Client: I'd like to understand one surface of Ribonuclease P/MRP protein subunit POP5 from Branchiostoma, a protein that belongs to RNA-processing enzymes. A 63-residue minibinder covers a patch built from strands, helix faces and a few loops. The chain may be only one domain of the protein. Here are the two starting sequences.

Target, POP5: MVRFKHRYVLAELVFGNDLLVYNVTQRVVYAAVRDIIEQLHGGYGIGLFTPGMSVKYINEYTRMVMVRCRRENLKILASAIPFIKHLPDGKGGQFPCFLRTLHVGGSIKACQKWLVQHNRQVLPTLLLRCTSEEEKSRMRKSIFDSTIVKEEPWTEGKNDT
Starting binder: DLDFYEKLPKELADKLESLYKQGKTKEAVIEFVKFVSGEDGFSFFSEEELEALAKQYIKFINQ

A model of the two together, with the target as the first chain:
């Protein structure tokens, strides 16, 4: 039984510091969003706005991330994103980073369609930045093998809370 | 705050800097929020909601 409709925000991670490569995970992004929601809305807001919220996808090369939320909480999620100015570096510190929303979809399938087109557009530019054929091969494989469907097959009933 | 300017499109960065120099911090924050919210996310917010977000953002960064 499905009680909740969801929305999916596709955003690009933009790093303020080019000198370091950070391995940003789904957990890191989720924690950043949750922490902003707590700072803006308090502990009551955590209980109200984070049910049904999760990070469904991330790619290290395109730096694309997908955040799911319940439909009624889309404005809360969208309003929290501009407040993210740093991400944790895994050593107790932080590095400058912001998120730029590129697309909002009503389903994972709609977002996957958009993402395939986006990846097609950006891949040539990313390949020009590679320094070796090994790096190019890893990038192509990561971008096209790591689809939303393969990485996060999801049914609405599994995340009903 | 200045850490973001190098990663923004030049036109936006110049606009934000100009607004900041004029003492129009709220307007600068609104432009930044519009940029990071994208076309899809931007259409969710009314002008009143954008102004409210800008005030909250200014309060947040001054902590």
């Amino acid at each position: 039984m499905v009680r909740f409709k969801h929305r999916y925000v596709l955003a690009e991670l933009v790093f303020g510091n080019d000198l370091l490569v950070y391995n940003v995970t789904q957990r890191v992004v989720y924690a950043a969003v949750r922490d902003i929601i707590e700072q803006l809305h308090g502990g009551y807001g955590i209980g109200l706005f984070t049910p049904g919220m999760s990070v469904k996808y991330i790619n290290e090369y395109t730096r694309m991330v997908m955040v799911r939320c319940r439909r009624e909480n889309l404005k809360i999620l969208a309003s929290a994103i501009p407040f993210i100015k740093h991400l944790p570096d895994g050593k107790g510190g932080q590095f400058p980073c912001f998120l730029r929303t590129l697309h909002v979809g009503g389903s994972i399938k709609a977002c996957q369609k958009w993402l395939v087109q986006h990846n097609r557009q950006v891949l040539p530019t990313l390949l020009l930045r590679c320094t070796s054929e090994e790096e190019k091969s890893r990038m192509r494989k990561s971008i096209f093998d790591s689809t939303i469907v393969k990485e996060e097959p999801w049914t609405e009933g599994k995340n009903d809370t | 705050d200045l850490d973001f300017y190098e990663k923004l499109p030049k036109e936006l960065a110049d606009k934000l800097e100009s607004l900041y120099k004029q003492g129009k911090t709220k307007e600068a924050v609104i432009e930044f929020v519009k940029f990071v919210s994208g076309e899809d996310g931007f259409s969710f917010f009314s002008e009143e909601e954008l102004e409210a977000l800008a005030k909250q953002y200014i309060k947040f960064i001054n902590q």

What does that patch look like?

Consultant: It is mostly greasy, with charge around it. The target's strands supply Val9, Val14, Pro96, Phe98 and Val104, and its helices supply Ile36, Leu40, Leu74, Ala78, Pro82 and Phe83. Lys75, Lys85 and Arg100 bring positive charge. In the starting model, the binder meets this patch mainly with helix 1, helix 3 and the stretch from helix 4 through helix 5. Every structure and binding effect we discuss is computed, not measured. The starting binder is our first working design, and each step is judged against whichever design holds that place.

Client: The first step pairs F35M in helix 3 with E49D in helix 5. True or false: relative to the working design, the pair would favor binding to the target.

Consultant: False; the pair is predicted to disfavor binding, so the working design stays as it is. Phe35 lies against the target's Phe98 and Arg100, while Glu49 forms a salt bridge with the target's Lys75. With both substitutions in, the model gives no reliable placement for either new side chain. Methionine lacks phenylalanine's aromatic ring and aspartate is shorter than glutamate, so either change might hurt. The step can't tell us which does.

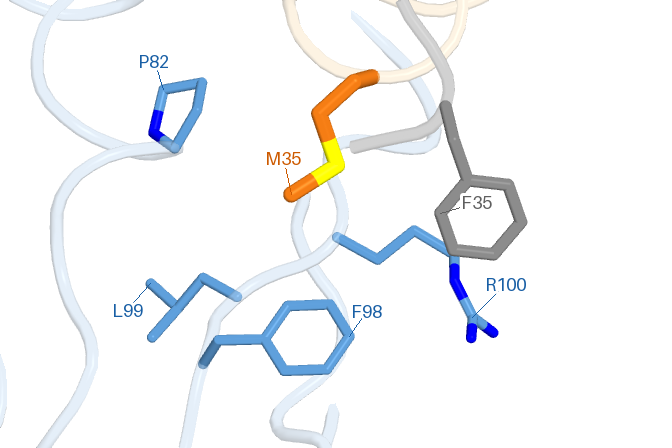
Close-up of F35M, with the old side chain in gray, the new one in orange, and the target's Pro82, Phe98, Leu99 and Arg100 in blue. Only one of the repeated predictions is pictured each time, with dashes for its possible hydrogen bonds; only those that persist from model to model count as bonds in the text.

Client: Next, L8M, in a loop. How does it alter the way the binder recognizes the target?

Consultant: Predicted recognition is unchanged, and the substitution isn't carried forward. Leu8 touches the target's Phe98. Met8, although also hydrophobic, keeps no lasting contact with the target in the model. Losing that one contact without a penalty suggests that it contributes little.

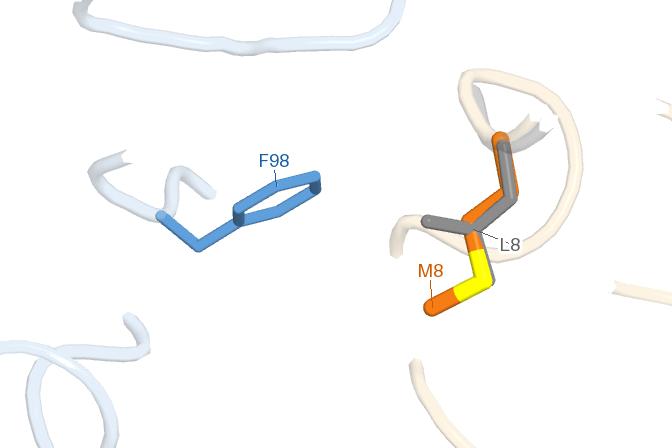
Close-up of L8M beside the target's Phe98.

Client: Then D40K, in helix 4. Is it a neutral change as far as binding goes?

Consultant: Yes, neutral by prediction, and the working design keeps Asp40. That residue hydrogen-bonds to the target's His103 and, through its side chain, to the backbone of the target's Val104, which it also touches. Lys40 reverses the charge and holds none of these contacts consistently. Since the ranking hardly moves, they seem to matter less than their number implies.

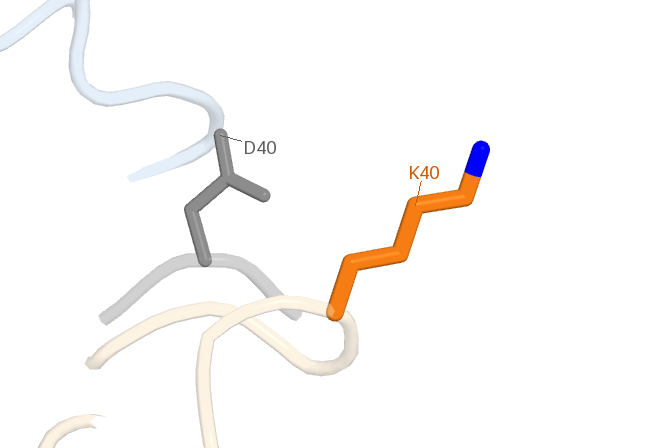
Close-up of D40K, with the old binder laid onto the new pose and no target residue close enough to be drawn.

Client: If D3R went into helix 1, would the complex with the target be more or less stable?

Consultant: About equally stable, according to the prediction, so Asp3 stays. Asp3 only grazes the target's Gly16, and Arg3 finds no lasting partner. The binder's modelled pose shifts, however, and its neighbor Phe4 loses the target's Lys85 and Phe98. The contacts don't explain why that costs nothing.

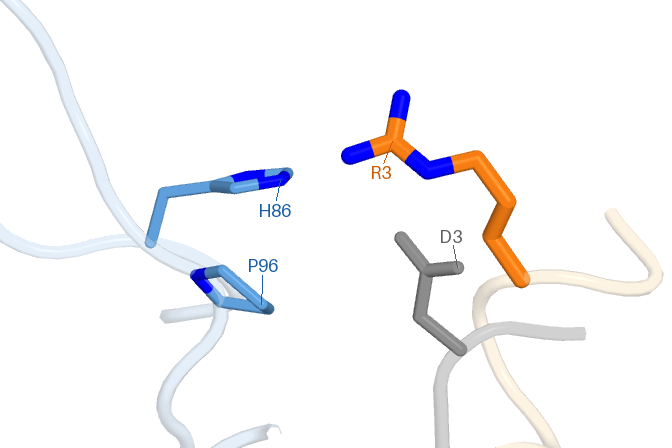
Close-up of D3R near the target's His86 and Pro96.

Client: The next step has two substitutions, F45R in a loop and L53T in helix 5. True or false: together they would favor binding.

Consultant: False; together they are expected to disfavor it, and neither is kept. Phe45 sits against the target's Ala78 and Ser79, and Leu53 also touches Ser79. The model can't place Arg45 or Thr53 with confidence. Both substitutions swap a hydrophobic side chain for a more polar one, which may suit this spot poorly, but the blame can't be divided between them.

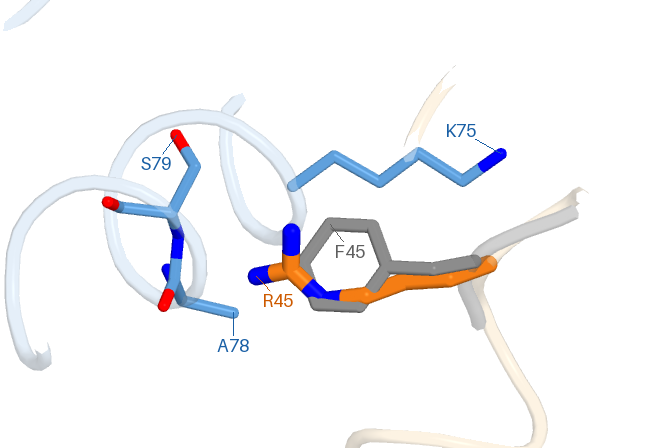
Close-up of F45R, with the variant laid onto the earlier design's pose and the target's Lys75, Ala78 and Ser79 drawn.

Client: Now F60L, near the end of helix 5. How does it alter recognition?

Consultant: It doesn't, as far as the prediction shows, and Phe60 remains. Phe60 spans the target's Ile36, Gln39 and Phe83, whereas the smaller Leu60 reaches only Phe83. Elsewhere, the binder's Asp3 gains the target's Pro96 and its Tyr57 loses Pro82. Leucine's hold on Phe83 may be enough here.

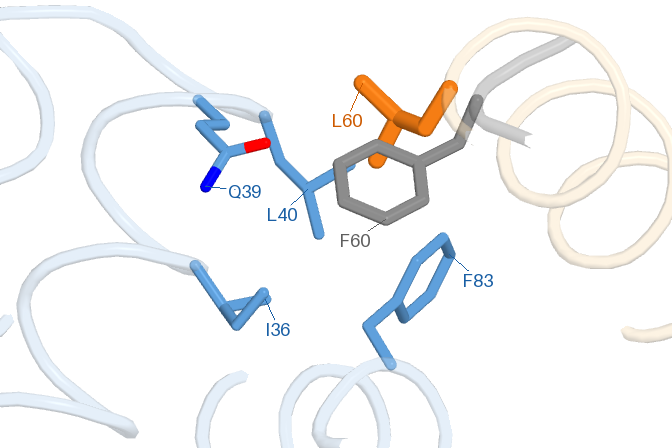
Close-up of F60L with the target's Ile36, Gln39, Leu40 and Phe83.

Client: One helical turn earlier is Q56M. Is that neutral for binding?

Consultant: Yes, it is predicted to be neutral, so Gln56 stays. Both glutamine and methionine lie against the target's Leu40 and Phe83. Methionine is less polar, yet it gains no new partner. Further away, Phe4 loses the target's Lys85, and Asp40 loses its contact and hydrogen bond with Val104. The unchanged local contacts fit the unchanged ranking.

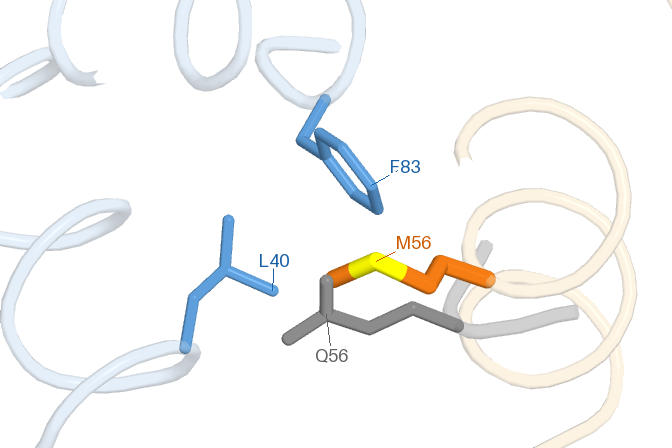
Close-up of Q56M with the target's Leu40 and Phe83.

Client: Back in helix 3, suppose F35Y went in alone. Would the complex be more or less stable?

Consultant: More stable, by prediction, and F35Y becomes part of the working design. Tyr35 keeps Phe35's contacts with the target's Phe98 and Arg100 and adds a hydrogen bond to Arg100. The likely reason is that tyrosine preserves the aromatic ring while offering a polar group to a charged neighbor. Around it, Asp3 gains Pro96 and Phe45 gains Lys75, while Lys7 loses Phe15.

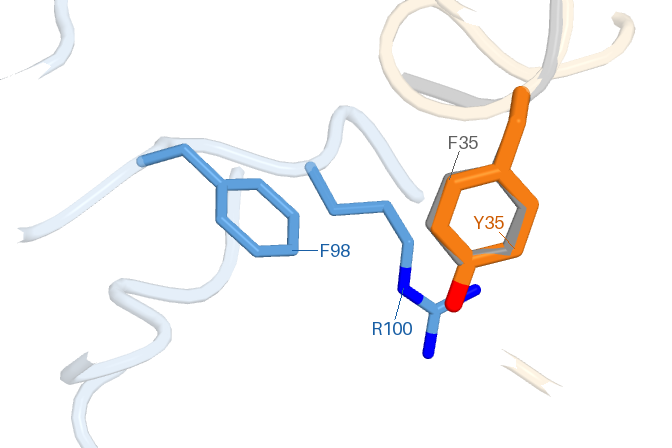
Close-up of F35Y with the target's Phe98 and Arg100.

Client: With Tyr35 in place, take K7V in helix 1. True or false: it would favor binding.

Consultant: False; predicted binding would be unaffected, and Lys7 is retained. Lys7 touches the target's Val14 and Gly16 and forms a salt bridge with Asp18. Val7 gives all that up for hydrophobic contact with Phe15 and Phe98. Elsewhere, the hydrogen bond from Tyr35's side chain to Arg100 gives way to one from its backbone. Phe4 also loses Phe98, Phe45 loses Lys75, and Phe44 gains Val104. The lost charge pairing and the new greasy contacts may roughly cancel.

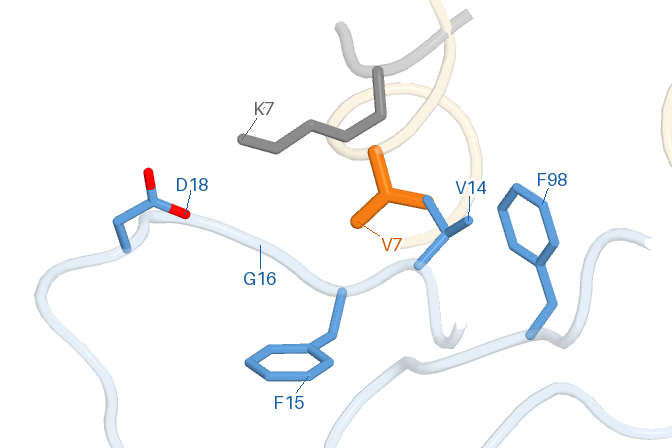
Close-up of K7V with the target's Val14, Phe15, Gly16, Asp18 and Phe98.

Client: In helix 4, there is F44R. How does that alter recognition?

Consultant: Recognition worsens greatly in the prediction, so Phe44 stays. Phe44 rests against the target's Leu74 and Lys75, and its backbone hydrogen-bonds to Lys75. The model finds no trustworthy placement for Arg44. A probable cause is charge, since arginine puts a second positive group near Lys75 and a poor partner beside greasy Leu74.

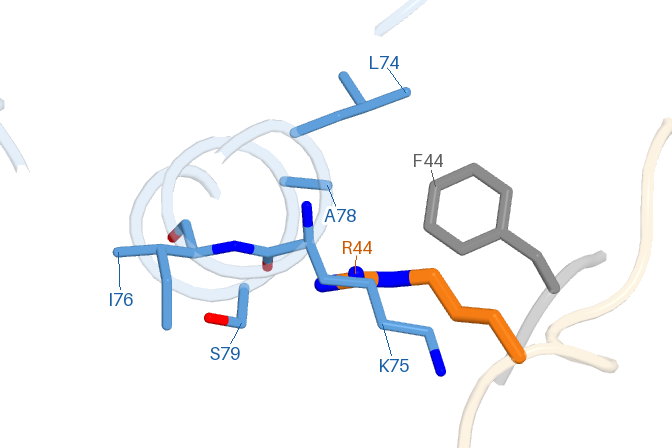
Close-up of F44R, with the variant laid onto the earlier design's pose and the target's Leu74, Lys75, Ile76, Ala78 and Ser79 drawn.

Client: F60L comes up again, this time in the design carrying Tyr35. Is it neutral now?

Consultant: Yes, it is again predicted to be neutral, and Phe60 stays. As before, Phe60 touches the target's Ile36, Gln39 and Phe83, while Leu60 keeps only Phe83. Getting the same result in both backgrounds strengthens the inference that the wider reach of the aromatic ring adds little here.

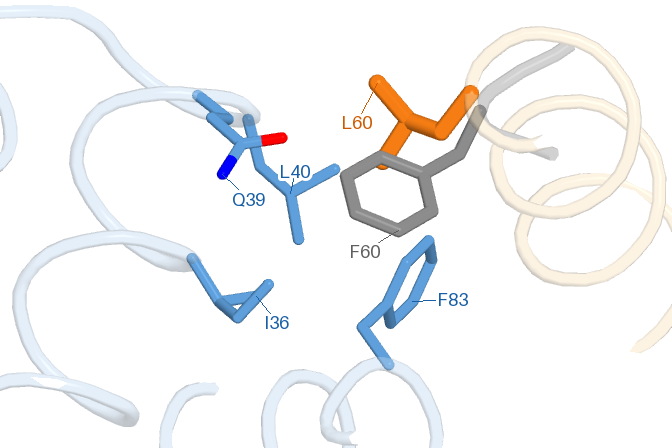
Close-up of F60L in the Tyr35 design, with the target's Ile36, Gln39, Leu40 and Phe83.

Client: Next is G41L, in helix 4. Would the complex be more or less stable?

Consultant: More stable, the model predicts, and G41L joins F35Y in the working design. Gly41 has no side chain and merely brushes the target's Ala78 and Val104. Leu41 settles against Leu74, Ala78, Thr101 and Val104, so the gain plausibly comes from filling a largely greasy site. Nearby, Asp40 gives up His103 and Phe44 gives up its side-chain contact with Lys75. Glu49 gains contact with Lys75, and Asp3 hydrogen-bonds to His86.

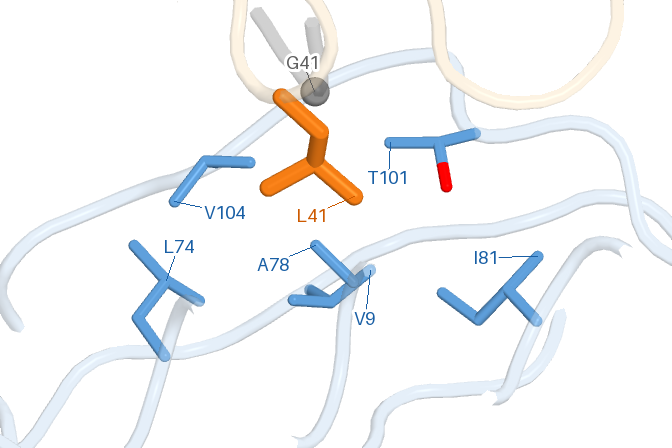
Close-up of G41L with the target's Val9, Leu74, Ala78, Ile81, Thr101 and Val104.

Client: The same position then gets a smaller side chain, L41A. True or false: it would favor binding.

Consultant: False; it is predicted to disfavor binding strongly, and Leu41 stays. Ala41 only skims Ala78 and Val104, losing Leu74 and Thr101. Asp40 regains its hydrogen bond to His103 and Phe44 regains Lys75, but Asp3 loses Pro96 and Glu49 loses its contact with Lys75. Alanine is hydrophobic too, so size appears to be what this site needs.

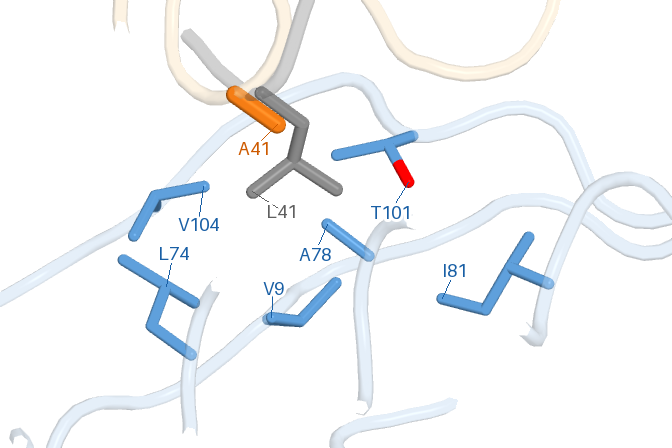
Close-up of L41A with the target's Val9, Leu74, Ala78, Ile81, Thr101 and Val104.

Client: Now a pair of larger aromatics, V33W in helix 3 and G38Y in the loop after it. How do they alter recognition?

Consultant: Recognition is predicted to worsen greatly, and neither substitution is adopted. That is surprising from the contacts alone. Val33 touches the target's Pro82, and Trp33 adds Phe83. Gly38 hardly meets Thr101, while Tyr38 reaches Thr101, Leu102, His103 and Val104. There are losses as well, since Asp3 lets go of His86 and Asp40 of Val104. Still, the contacts don't account for so large a drop, and the two changes can't be separated.

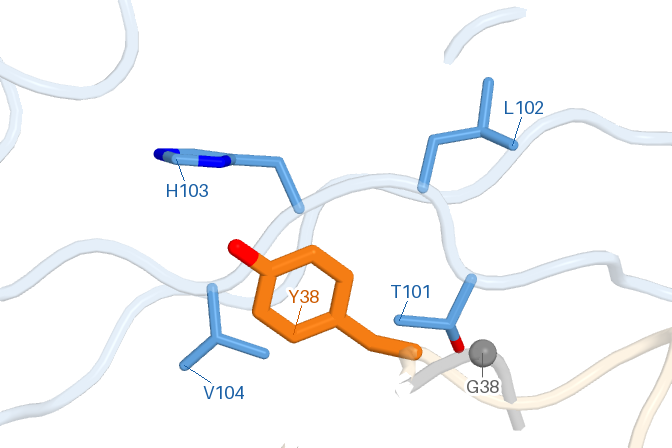
Close-up of G38Y with the target's Thr101, Leu102, His103 and Val104.

Client: Between those two positions, at the end of helix 3, is S37N. Is it a neutral change?

Consultant: No, it is predicted to be beneficial, and Asn37 enters the working design alongside Tyr35 and Leu41. Ser37 makes only slight contact with the target's Pro82 and Thr101. Asn37 touches Ala78 and Pro82, and its side chain hydrogen-bonds to the backbone of Ala78. Asparagine's longer polar side chain probably makes that possible. Leu41 also gains Val9, whereas Asp40 loses its hydrogen bond to the Val104 backbone and Glu49 loses a contact with Lys75.

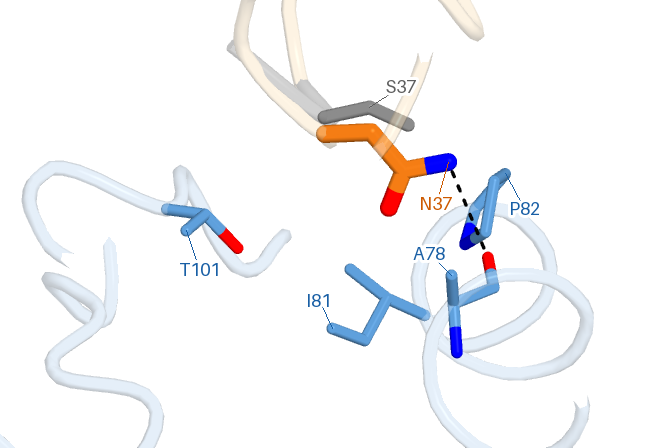
Close-up of S37N with the target's Ala78, Ile81, Pro82 and Thr101.

Client: In helix 1, there is F4H. Would the complex be more or less stable?

Consultant: About equally stable, by prediction, so Phe4 is kept. Phe4 touches the target's Lys85, Cys97 and Phe98, and His4 keeps only Lys85. Histidine is aromatic but smaller and more polar, which may explain the narrower contact. The unchanged ranking suggests that this edge of the interface is forgiving.

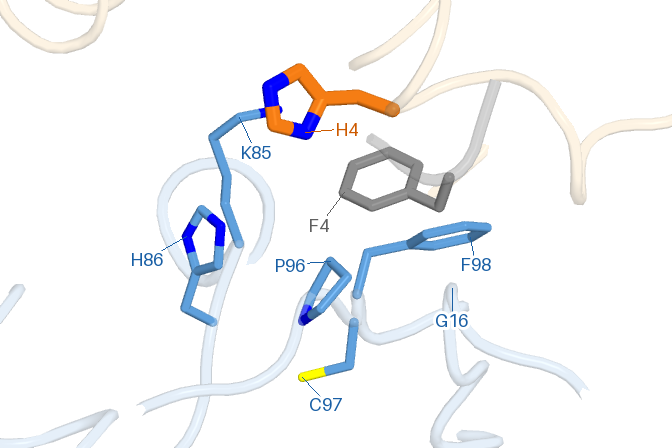
Close-up of F4H with the target's Gly16, Lys85, His86, Pro96, Cys97 and Phe98.

Client: In helix 5, take L53M on its own. True or false: it would favor binding.

Consultant: False; binding is predicted to be unaffected, and Leu53 remains. Leu53 leans on the target's Ser79 and Phe83, while Met53 makes only marginal contact with either. The binder's Phe32 also loses Pro82. Both side chains are hydrophobic, which may be why the swap is tolerated.

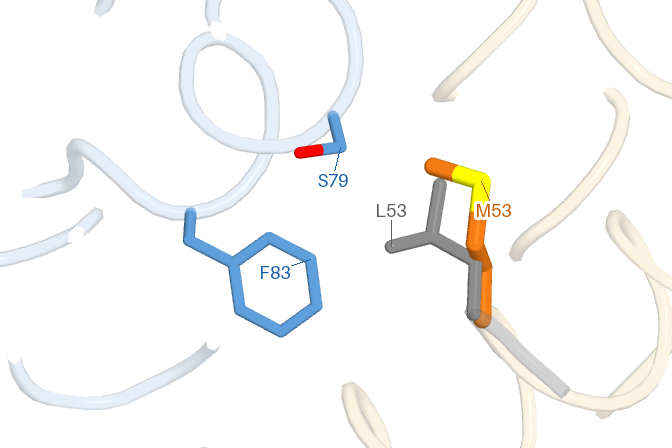
Close-up of L53M with the target's Ser79 and Phe83.

Client: The following step joins K7M in helix 1 with F44L in helix 4. How do they alter recognition?

Consultant: Recognition improves in the prediction, and both substitutions are carried forward. Lys7 touches the target's Val14 and Gly16 and pairs with Asp18. Met7 loses that salt bridge but lies along Val14, Phe15, Gly16, Pro96, Cys97 and Phe98. Leu44 keeps all that Phe44 had: Leu74, Lys75 and the backbone hydrogen bond to Lys75. Elsewhere, Asn37 loses its side-chain packing against Ala78, and Ile61 loses Lys85. Met7's broader hydrophobic contact is the likelier source of the gain, but the pair was never split, so that remains a guess.

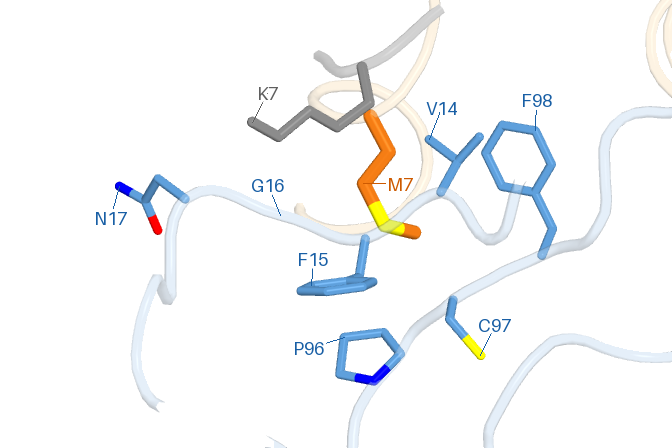
Close-up of K7M with the target's Val14, Phe15, Gly16, Asn17, Pro96, Cys97 and Phe98.

Client: That was the last step. Which design comes out on top?

Consultant: The one just made. It carries K7M, F35Y, S37N, G41L and F44L, and it is predicted to bind far better than the starting binder.

Final binder: DLDFYEMLPKELADKLESLYKQGKTKEAVIEFVKYVNGEDLFSLFSEEELEALAKQYIKFINQ

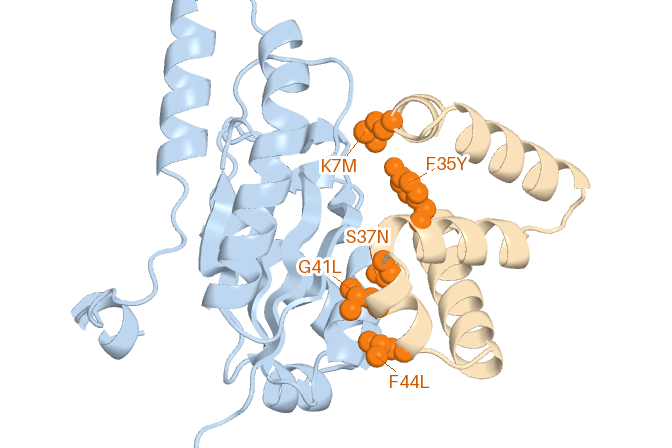
The whole final complex, with the target in pale blue, the binder in pale orange, and the side chains that differ from the start as orange spheres.

Client: So what does this target want from a binder?

Consultant: The predictions favor a hydrophobic core with a few well-placed polar groups. The clearest lesson is at position 41, where leucine fills the site by the target's Leu74, Ala78, Thr101 and Val104. Glycine ranks lower, and cutting leucine back to alanine is very costly. Position 35 favors tyrosine, an aromatic ring against Phe98 with a polar group for Arg100. Position 37 favors asparagine, which can hydrogen-bond to the backbone of Ala78.

Position 44 needs a hydrophobic side chain beside Leu74 and Lys75. Leucine is acceptable there within its pair, while arginine is strongly disfavored. At position 7, methionine looks promising along the strip from Val14 to Phe98, though its gain came with F44L, and valine alone was neutral.

Client: And what should I avoid, or leave alone?

Consultant: Avoid positive charge at 44 and a small side chain at 41. Be wary of F45R with L53T, of V33W with G38Y, and of F35M with E49D. Each pair ranked lower, but no single member can be blamed. Positions 3, 4, 8, 40, 53, 56 and 60 each tolerated the single substitution tried, so they look like less urgent places to seek gains. Finally, don't simply count contacts: the Trp33 and Tyr38 pair added several and still fell far behind in the predictions.